A minibinder against a Rhodanobacteraceae DUF3887 domain-containing protein

The binder covers a surface of this DUF3887 domain-containing protein that is built mostly from strands, with a helix and several loops alongside. Valines, leucines and aromatic rings lie there among charged side chains. All structures and binding effects described here are computed predictions, not bench measurements.

Target sequence: MKQAIPFILPAMLMAFGSAQAQTAPAQQPAQSSQQAPQQAPAPTPASAEQTASCGGAVNKALTAMDKGDFNGATQSFDPNGKPTSDKLQQAWGALTQQYGKAKSIGGADKGQMVQGYTVVLVPMQFDKGKVGAEAACGVNGQLVVLRFGLMPNAAGSKS

Starting binder, 65 residues: MTLEEIQEEYKEDLEKAGYKVLEPTESFVRGIEIPEYGPFEYEDDEEYQKIKYNYIAKLLEYIKQ

Folding the sequences together gives this model.
């Protein structure tokens, strides 16, 4: 026959997703079976105390940045490798330039443990969008990671 | 893995799963400023959560070195 092993389809393009990745039902929060393939261990819930400690550090940093106290914001970070106040000012300024003023800073209520760190998400409402601050804290409750990113507005996205 | 490699893997995982790669915002990993490219949080989306926590785990491994 031909030597062509053609294709192969990398049928990877299967786009079957909808059947298996049945997002509506498979993405529903209530599914009891595990999510699809897991490359890293799933996180486990943090205690309320760990969540409150890490969330408090995040809230202090965000509140300080919202007041223009970027030096104060650095105090929430682990001294080993904390960002400079100038870098925090630049990052916060980019958020406000893009999204307007912060109207509210929420609380952390979804603490997860990842590799011994407490990970929390703090939602914020800006004039032009919802922005999340997600952080990882060490056992002493000090920040080692702080991520900012757009949180989709739930009102228009899924329904 | 370097932070750049971890970030690139995250971006690729998002794109491969069909999530939009957005204009970057700034994030900090042990005081190092890095760009953030993807949608940040989809609470009801287990596929997104898996990709996100895989990325976070790799950032935390980087920090431990």

The binder's first strand pairs with the target's backbone, while its second strand, a long loop and its second helix cover the surrounding surface. Each mutant is made from, and compared with, the best design so far, called the reference. Substitutions are always in the binder.

Honestly, the L22W/K50S mutant looks like a wash in the prediction. Loop residue L22 only grazes target L150, and K50, in the second helix, only grazes target Q39. Neither replacement holds a steady contact, so there seems to be little at stake. The starting design remains the reference.

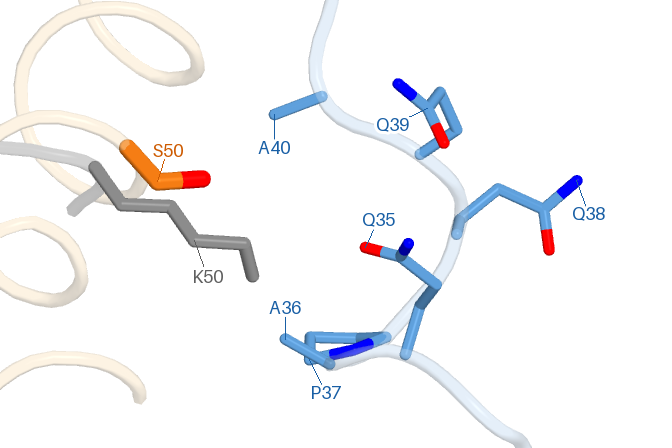
K50S beside target residues Q35 to A40, with the old side chain gray, the new one orange and the target blue. Dashes in these pictures mark polar contacts in a single prediction; only those that persist from model to model count as bonds in the text.

As for T25I/E41F, the binder is predicted to bind about as well as before. In the first strand, isoleucine trades threonine's hydrogen bond to the target F148 backbone for packing against F148 and G149. In the long loop, F41 spreads over target L121, G132, E134 and R147 to G149, but binder F40 loses its contacts with G132, R147 and F148. One ring appears to take over another's job. Neither substitution is kept.

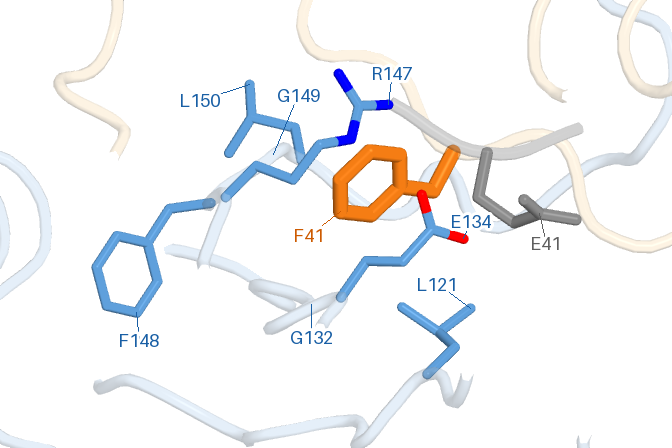
E41F with target L121, G132, E134 and R147 to L150.

E46T/I56H probably impairs binding, and the predicted loss is large. Both positions are in the second helix, where E46 has no lasting target contact and I56 rests on target V119. The mutant cannot be placed reliably, so its contacts are unknown. A polar ring may fit poorly against valine, though E46T could also contribute. The reference stands.

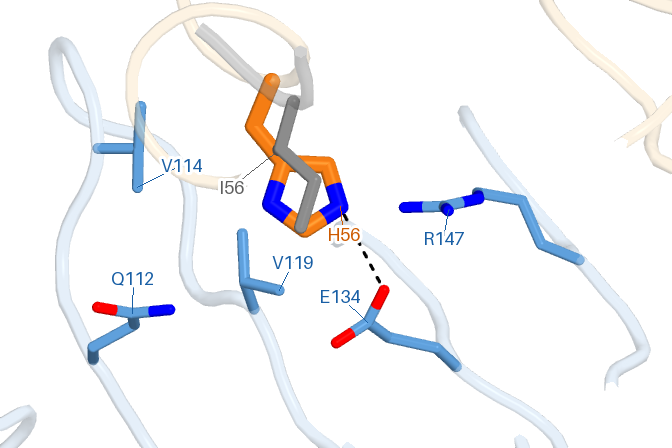
I56H with target V114, V119, E134 and R147.

For predicted binding to the target, E36K/Y53E is strongly detrimental. E36, in the second strand, forms a salt bridge with target R147, and Y53, in the second helix, lies against target P43, Q112 and V114. No trustworthy complex emerges for the mutant. Lysine would face a like charge and glutamate would put a charge on a largely nonpolar patch, so either could be responsible. Both are dropped.

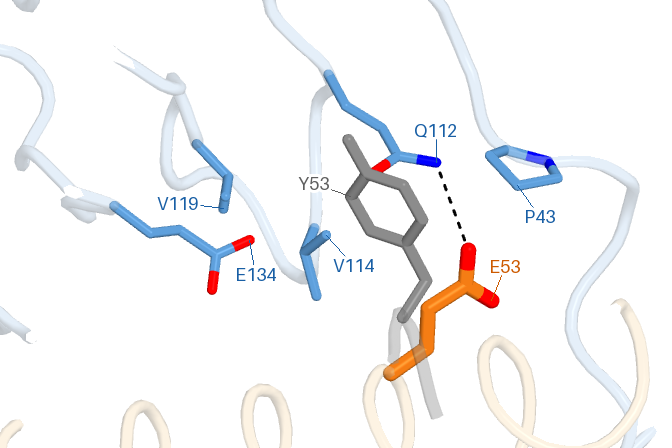
Y53E with target P43, Q112 and V114.

If I had to sum up the prediction for E43L/L60Y in a word, it'd be worse. Loop residue E43 brushes target K110, and leucine finds no steady partner. In the second helix, Y60 keeps leucine's contacts with target V114 and Y117 and adds Q115. However, binder Y53, I56 and A57 lose their respective contacts with target Q112, V119 and Q115, suggesting that the larger ring unseats the helix. The reference is unchanged.

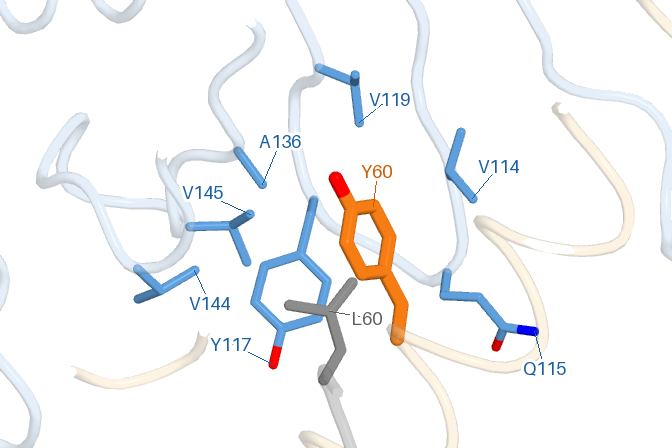
L60Y with target V114, Q115, Y117 and V119.

Modelled binding deteriorates after F28L/Y55E. F28, in the first strand, nestles among target P83, K87, L88 and A91. Leucine keeps the backbone hydrogen bond to target L146 but packs only against L88. In the second helix, E55 replaces tyrosine's packing against target R147 with a salt bridge, while binder G31 and F40 lose hold of target G81 and R147, respectively. The new charge pair apparently cannot offset these losses, and the mutant is set aside.

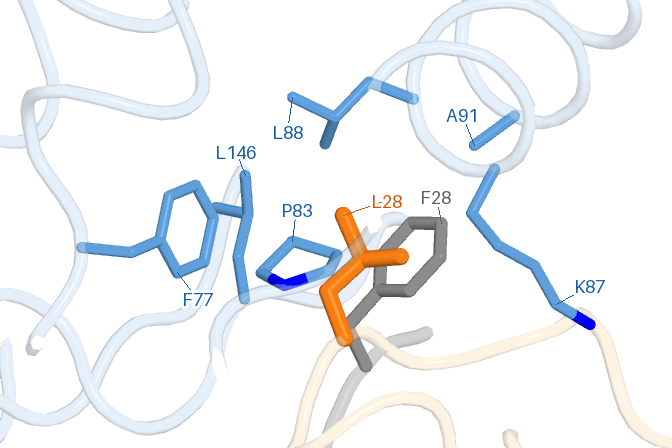
F28L with target P83, K87, L88, A91 and L146.

The R30H/A57S mutant honestly looks like an improvement in predicted binding. In the loop after the first strand, histidine retains arginine's contact with target G81 and backbone hydrogen bond with V144, and also reaches N80. In the second helix, A57's backbone hydrogen bond to target Q115 gives way to glancing contacts from serine. The compact ring may suit the target loop, but the two effects cannot be separated. This mutant becomes the reference.

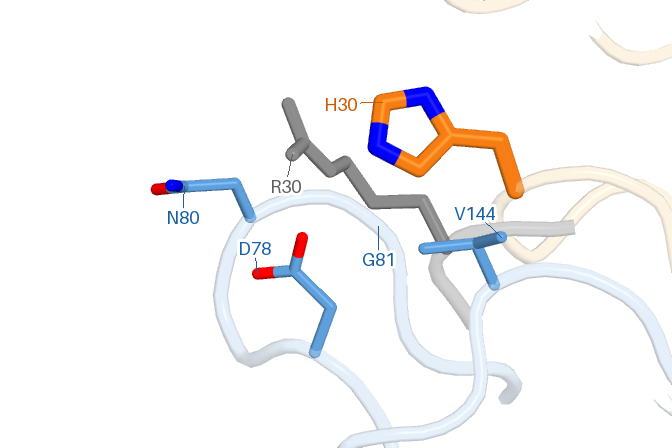
R30H with target D78, N80, G81 and V144.

As for F28Y/E47D, the binder ends up with weaker predicted binding. D47, in the second helix, preserves the salt bridge to target K158. Y28 keeps the backbone bond to target L146 but packs only against P83, and binder E26 loses its backbone pairing with target F148. The added hydroxyl may disturb how the first strand sits. Neither substitution is carried forward.

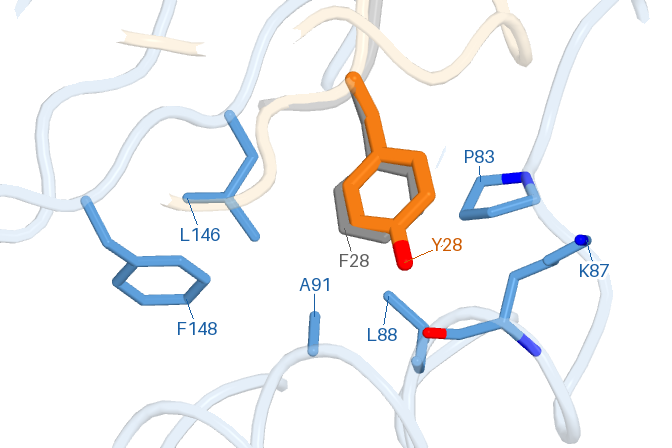
F28Y with target P83, K87, L88, A91, L146 and F148.

E41G probably improves binding, and by a large computed margin. In the long loop, glutamate leans on target L121, whereas glycine just skims M151 and A154. Binder Y53 exchanges target Q112 for P41, binder I56 exchanges target V119 for V114, and binder E43 comes near the like charge of target E134. These contacts do not readily explain the gain. Phenylalanine also removes the charge at position 41, without benefit alongside T25I, so glycine's backbone freedom may be what helps the loop settle. E41G joins the reference.

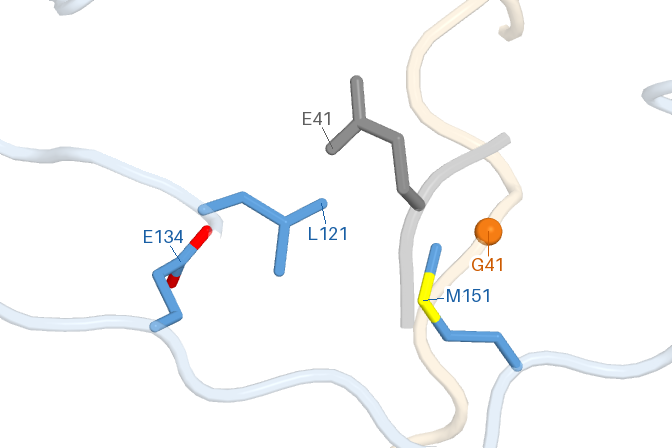
E41G with target L121, E134 and M151.

For binding to the target, E43Q/K64D is predicted to be highly detrimental. Q43 stays against target L121 and removes the like-charge pairing with E134. At the end of the second helix, D64 hydrogen-bonds to target Y117 where lysine packs against it. The binder shifts: I56 regains target V119, but T25 and E26 lose contacts with target F148, and E36 stops packing against target R147. Aspartate may be too short to replace lysine along the ring, though its effect is not isolated. The reference holds.

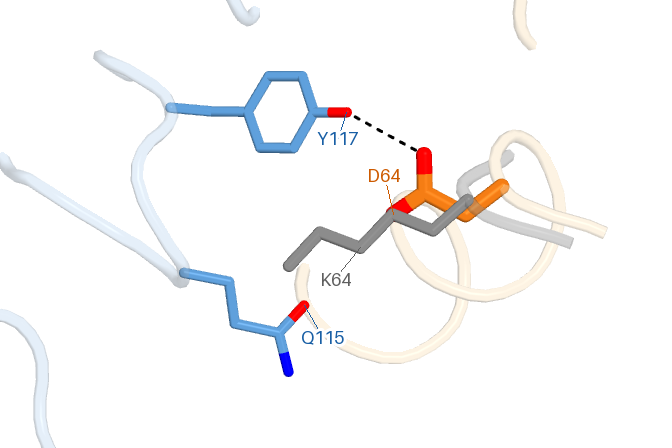
K64D with target Q115 and Y117.

Summed up briefly, the prediction for A17Q/I56K is much worse. In the first helix, A17's backbone hydrogen bond to target K158 fades to a faint contact with glutamine. K56 forms a salt bridge with target E134 in place of isoleucine's packing against V114 and R147. Target R147 changes hydrogen-bond partners, leaving binder Y10 for T25, Y37 and G38. As with histidine, a polar side chain seems a poor substitute at position 56, even with a charge partner. The mutant is discarded.

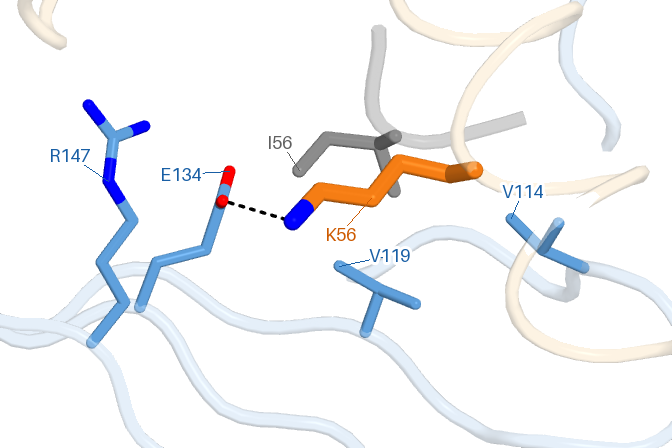
I56K with target V114, V119, E134 and R147.

Predicted binding remains comparable after E33Q. This second-strand residue gives up its salt bridge with target K87 but still lies against it, and binder Y53 loses contact with target P41. The charge at position 33 therefore appears dispensable. The reference keeps E33.

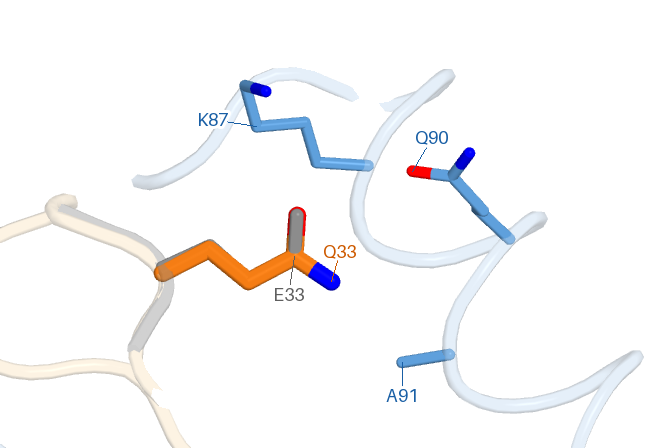
E33Q with target K87, Q90 and A91.

Honestly, the F28Y/E36G mutant looks like a big step backward in the model. This time Y28 retains phenylalanine's contacts and adds a hydrogen bond to the target K87 backbone. G36 forfeits both the salt bridge and the packing with target R147, which also loses binder Y10 and I56. That makes E36G a plausible cause, but binder E26 again loses its pairing with target F148, so tyrosine may share the blame. Neither is retained.

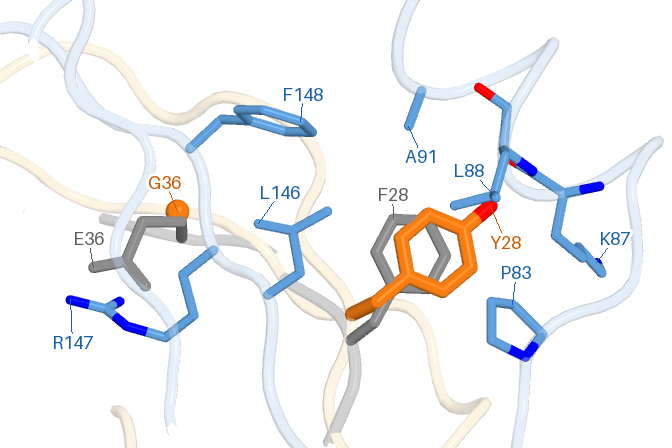
F28Y/E36G with target P83, K87, L88, A91 and L146 to F148.

As for L22A/E26T, the binder is expected to bind better. Alanine withdraws from target L150, which L22 packs against in the current reference. T26 keeps glutamate's contact with target A91 and backbone pairing with F148, and binder H30 gains packing against target V144. The contacts change too little to give a clear reason, although threonine's preference for strands may steady the paired edge. Both substitutions enter the reference.

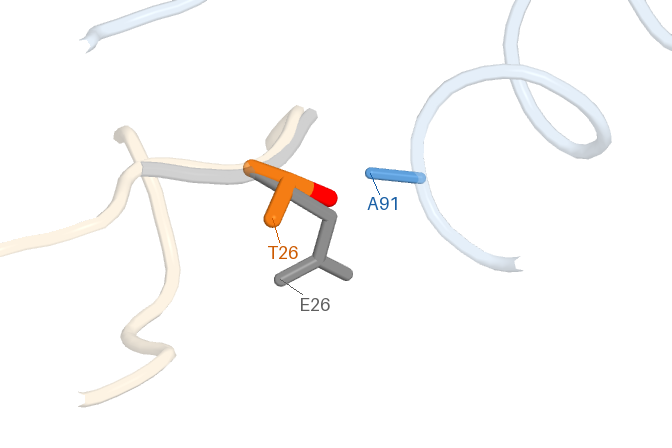
E26T with target A91.

S57T probably makes no difference to binding, going by the prediction. Threonine packs against target Q115, which serine only grazes, and binder L60 also reaches it. Meanwhile, binder E61 loses its hydrogen bond to that glutamine, and binder Y42 loses its bond to the target S157 backbone. Gains and losses seem to cancel, and S57 stays.

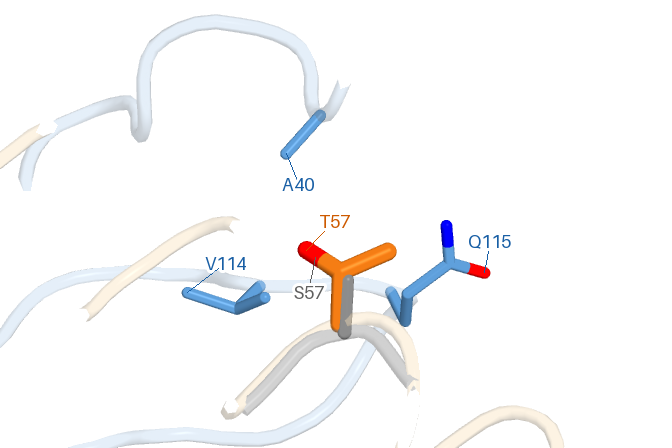
S57T with target A40, V114 and Q115.

For modelled binding, F28K/E43D is severely detrimental. K28 holds none of phenylalanine's contacts, not even the backbone bond to target L146, and D43 leaves target L121. The binder moves, with Y10 parting from target R147 and T25 from target F148. A positive charge likely sits badly in a mostly nonpolar pocket bordered by target K87, though E43D may add to the damage. Both are rejected.

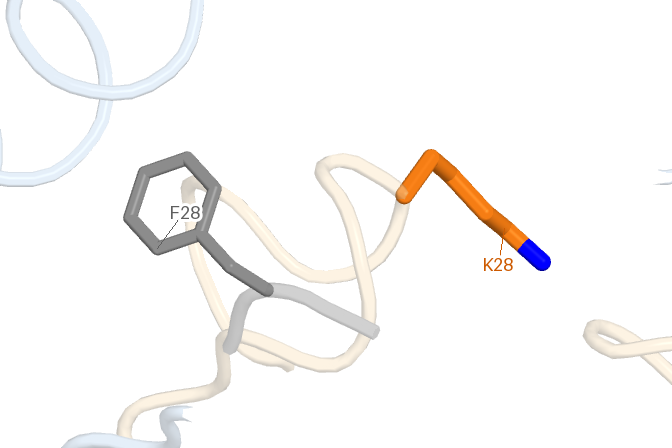
F28K, with the old binder overlaid on the new pose and no target residue near enough to draw.

In a word, the prediction for F40V/K52M is worse. In the long loop, valine keeps the backbone bond to target L150 and much of phenylalanine's packing, but falls short of target R147 and F148. In the second helix, M52 still touches target E134 but cannot form lysine's salt bridge. Binder H30 also loses its packing against target V144. Either the smaller side chain or the missing charge could account for the decline, and the reference stays.

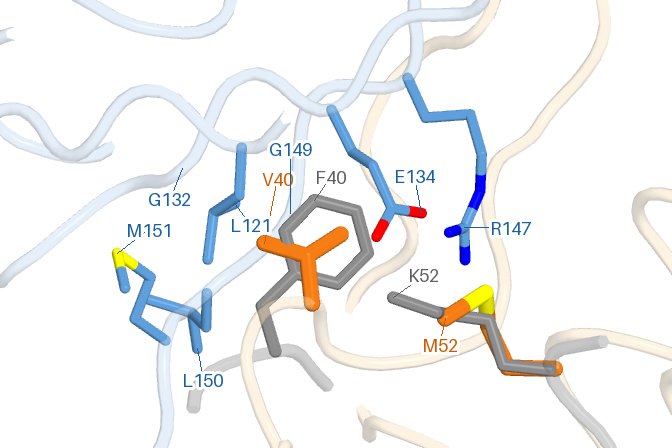
F40V/K52M with target L121, G132, E134, R147, G149 and L150.

The best design overall is L22A/E26T/R30H/E41G/A57S. It is predicted to bind far better than the start, and its interface is modelled with confidence.

Final binder: MTLEEIQEEYKEDLEKAGYKVAEPTTSFVHGIEIPEYGPFGYEDDEEYQKIKYNYISKLLEYIKQ

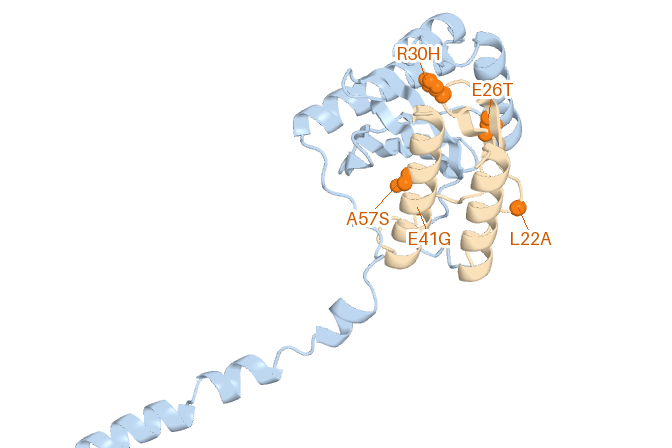
The final complex, with the target pale blue, the binder pale orange and the side chains that differ from the start as orange spheres.

The predictions favor a binder anchored by backbone hydrogen bonds, from binder positions 26, 28, 30 and 40 to target F148, L146, V144 and L150, respectively. They favor phenylalanine at binder position 28, against target P83, K87, L88 and A91, and a broad aromatic side chain at 40. Around target R147, the preferred binder has an acid at 36, a hydrogen bond from Y10, and packing from Y55 and a nonpolar residue at 56. Along its second helix, K52 meets target E134, while Y53, L60 and K64 cover the surface around target V114 and Y117. Most of these preferences are inferred from paired substitutions.

Glycine at binder position 41 is the only gain traced to a single substitution, since R30H/A57S and L22A/E26T are favored as pairs. Binder positions 33 and 57 tolerate conservative changes. The predictions argue against smaller or more polar side chains at 28, polar ones at 56 and removal of the acid at 36. More tentatively, they disfavor shrinking 40, neutralizing 52, enlarging 60 and placing acids at 53 or 64. They also give little reason to trade established packing for a new salt bridge.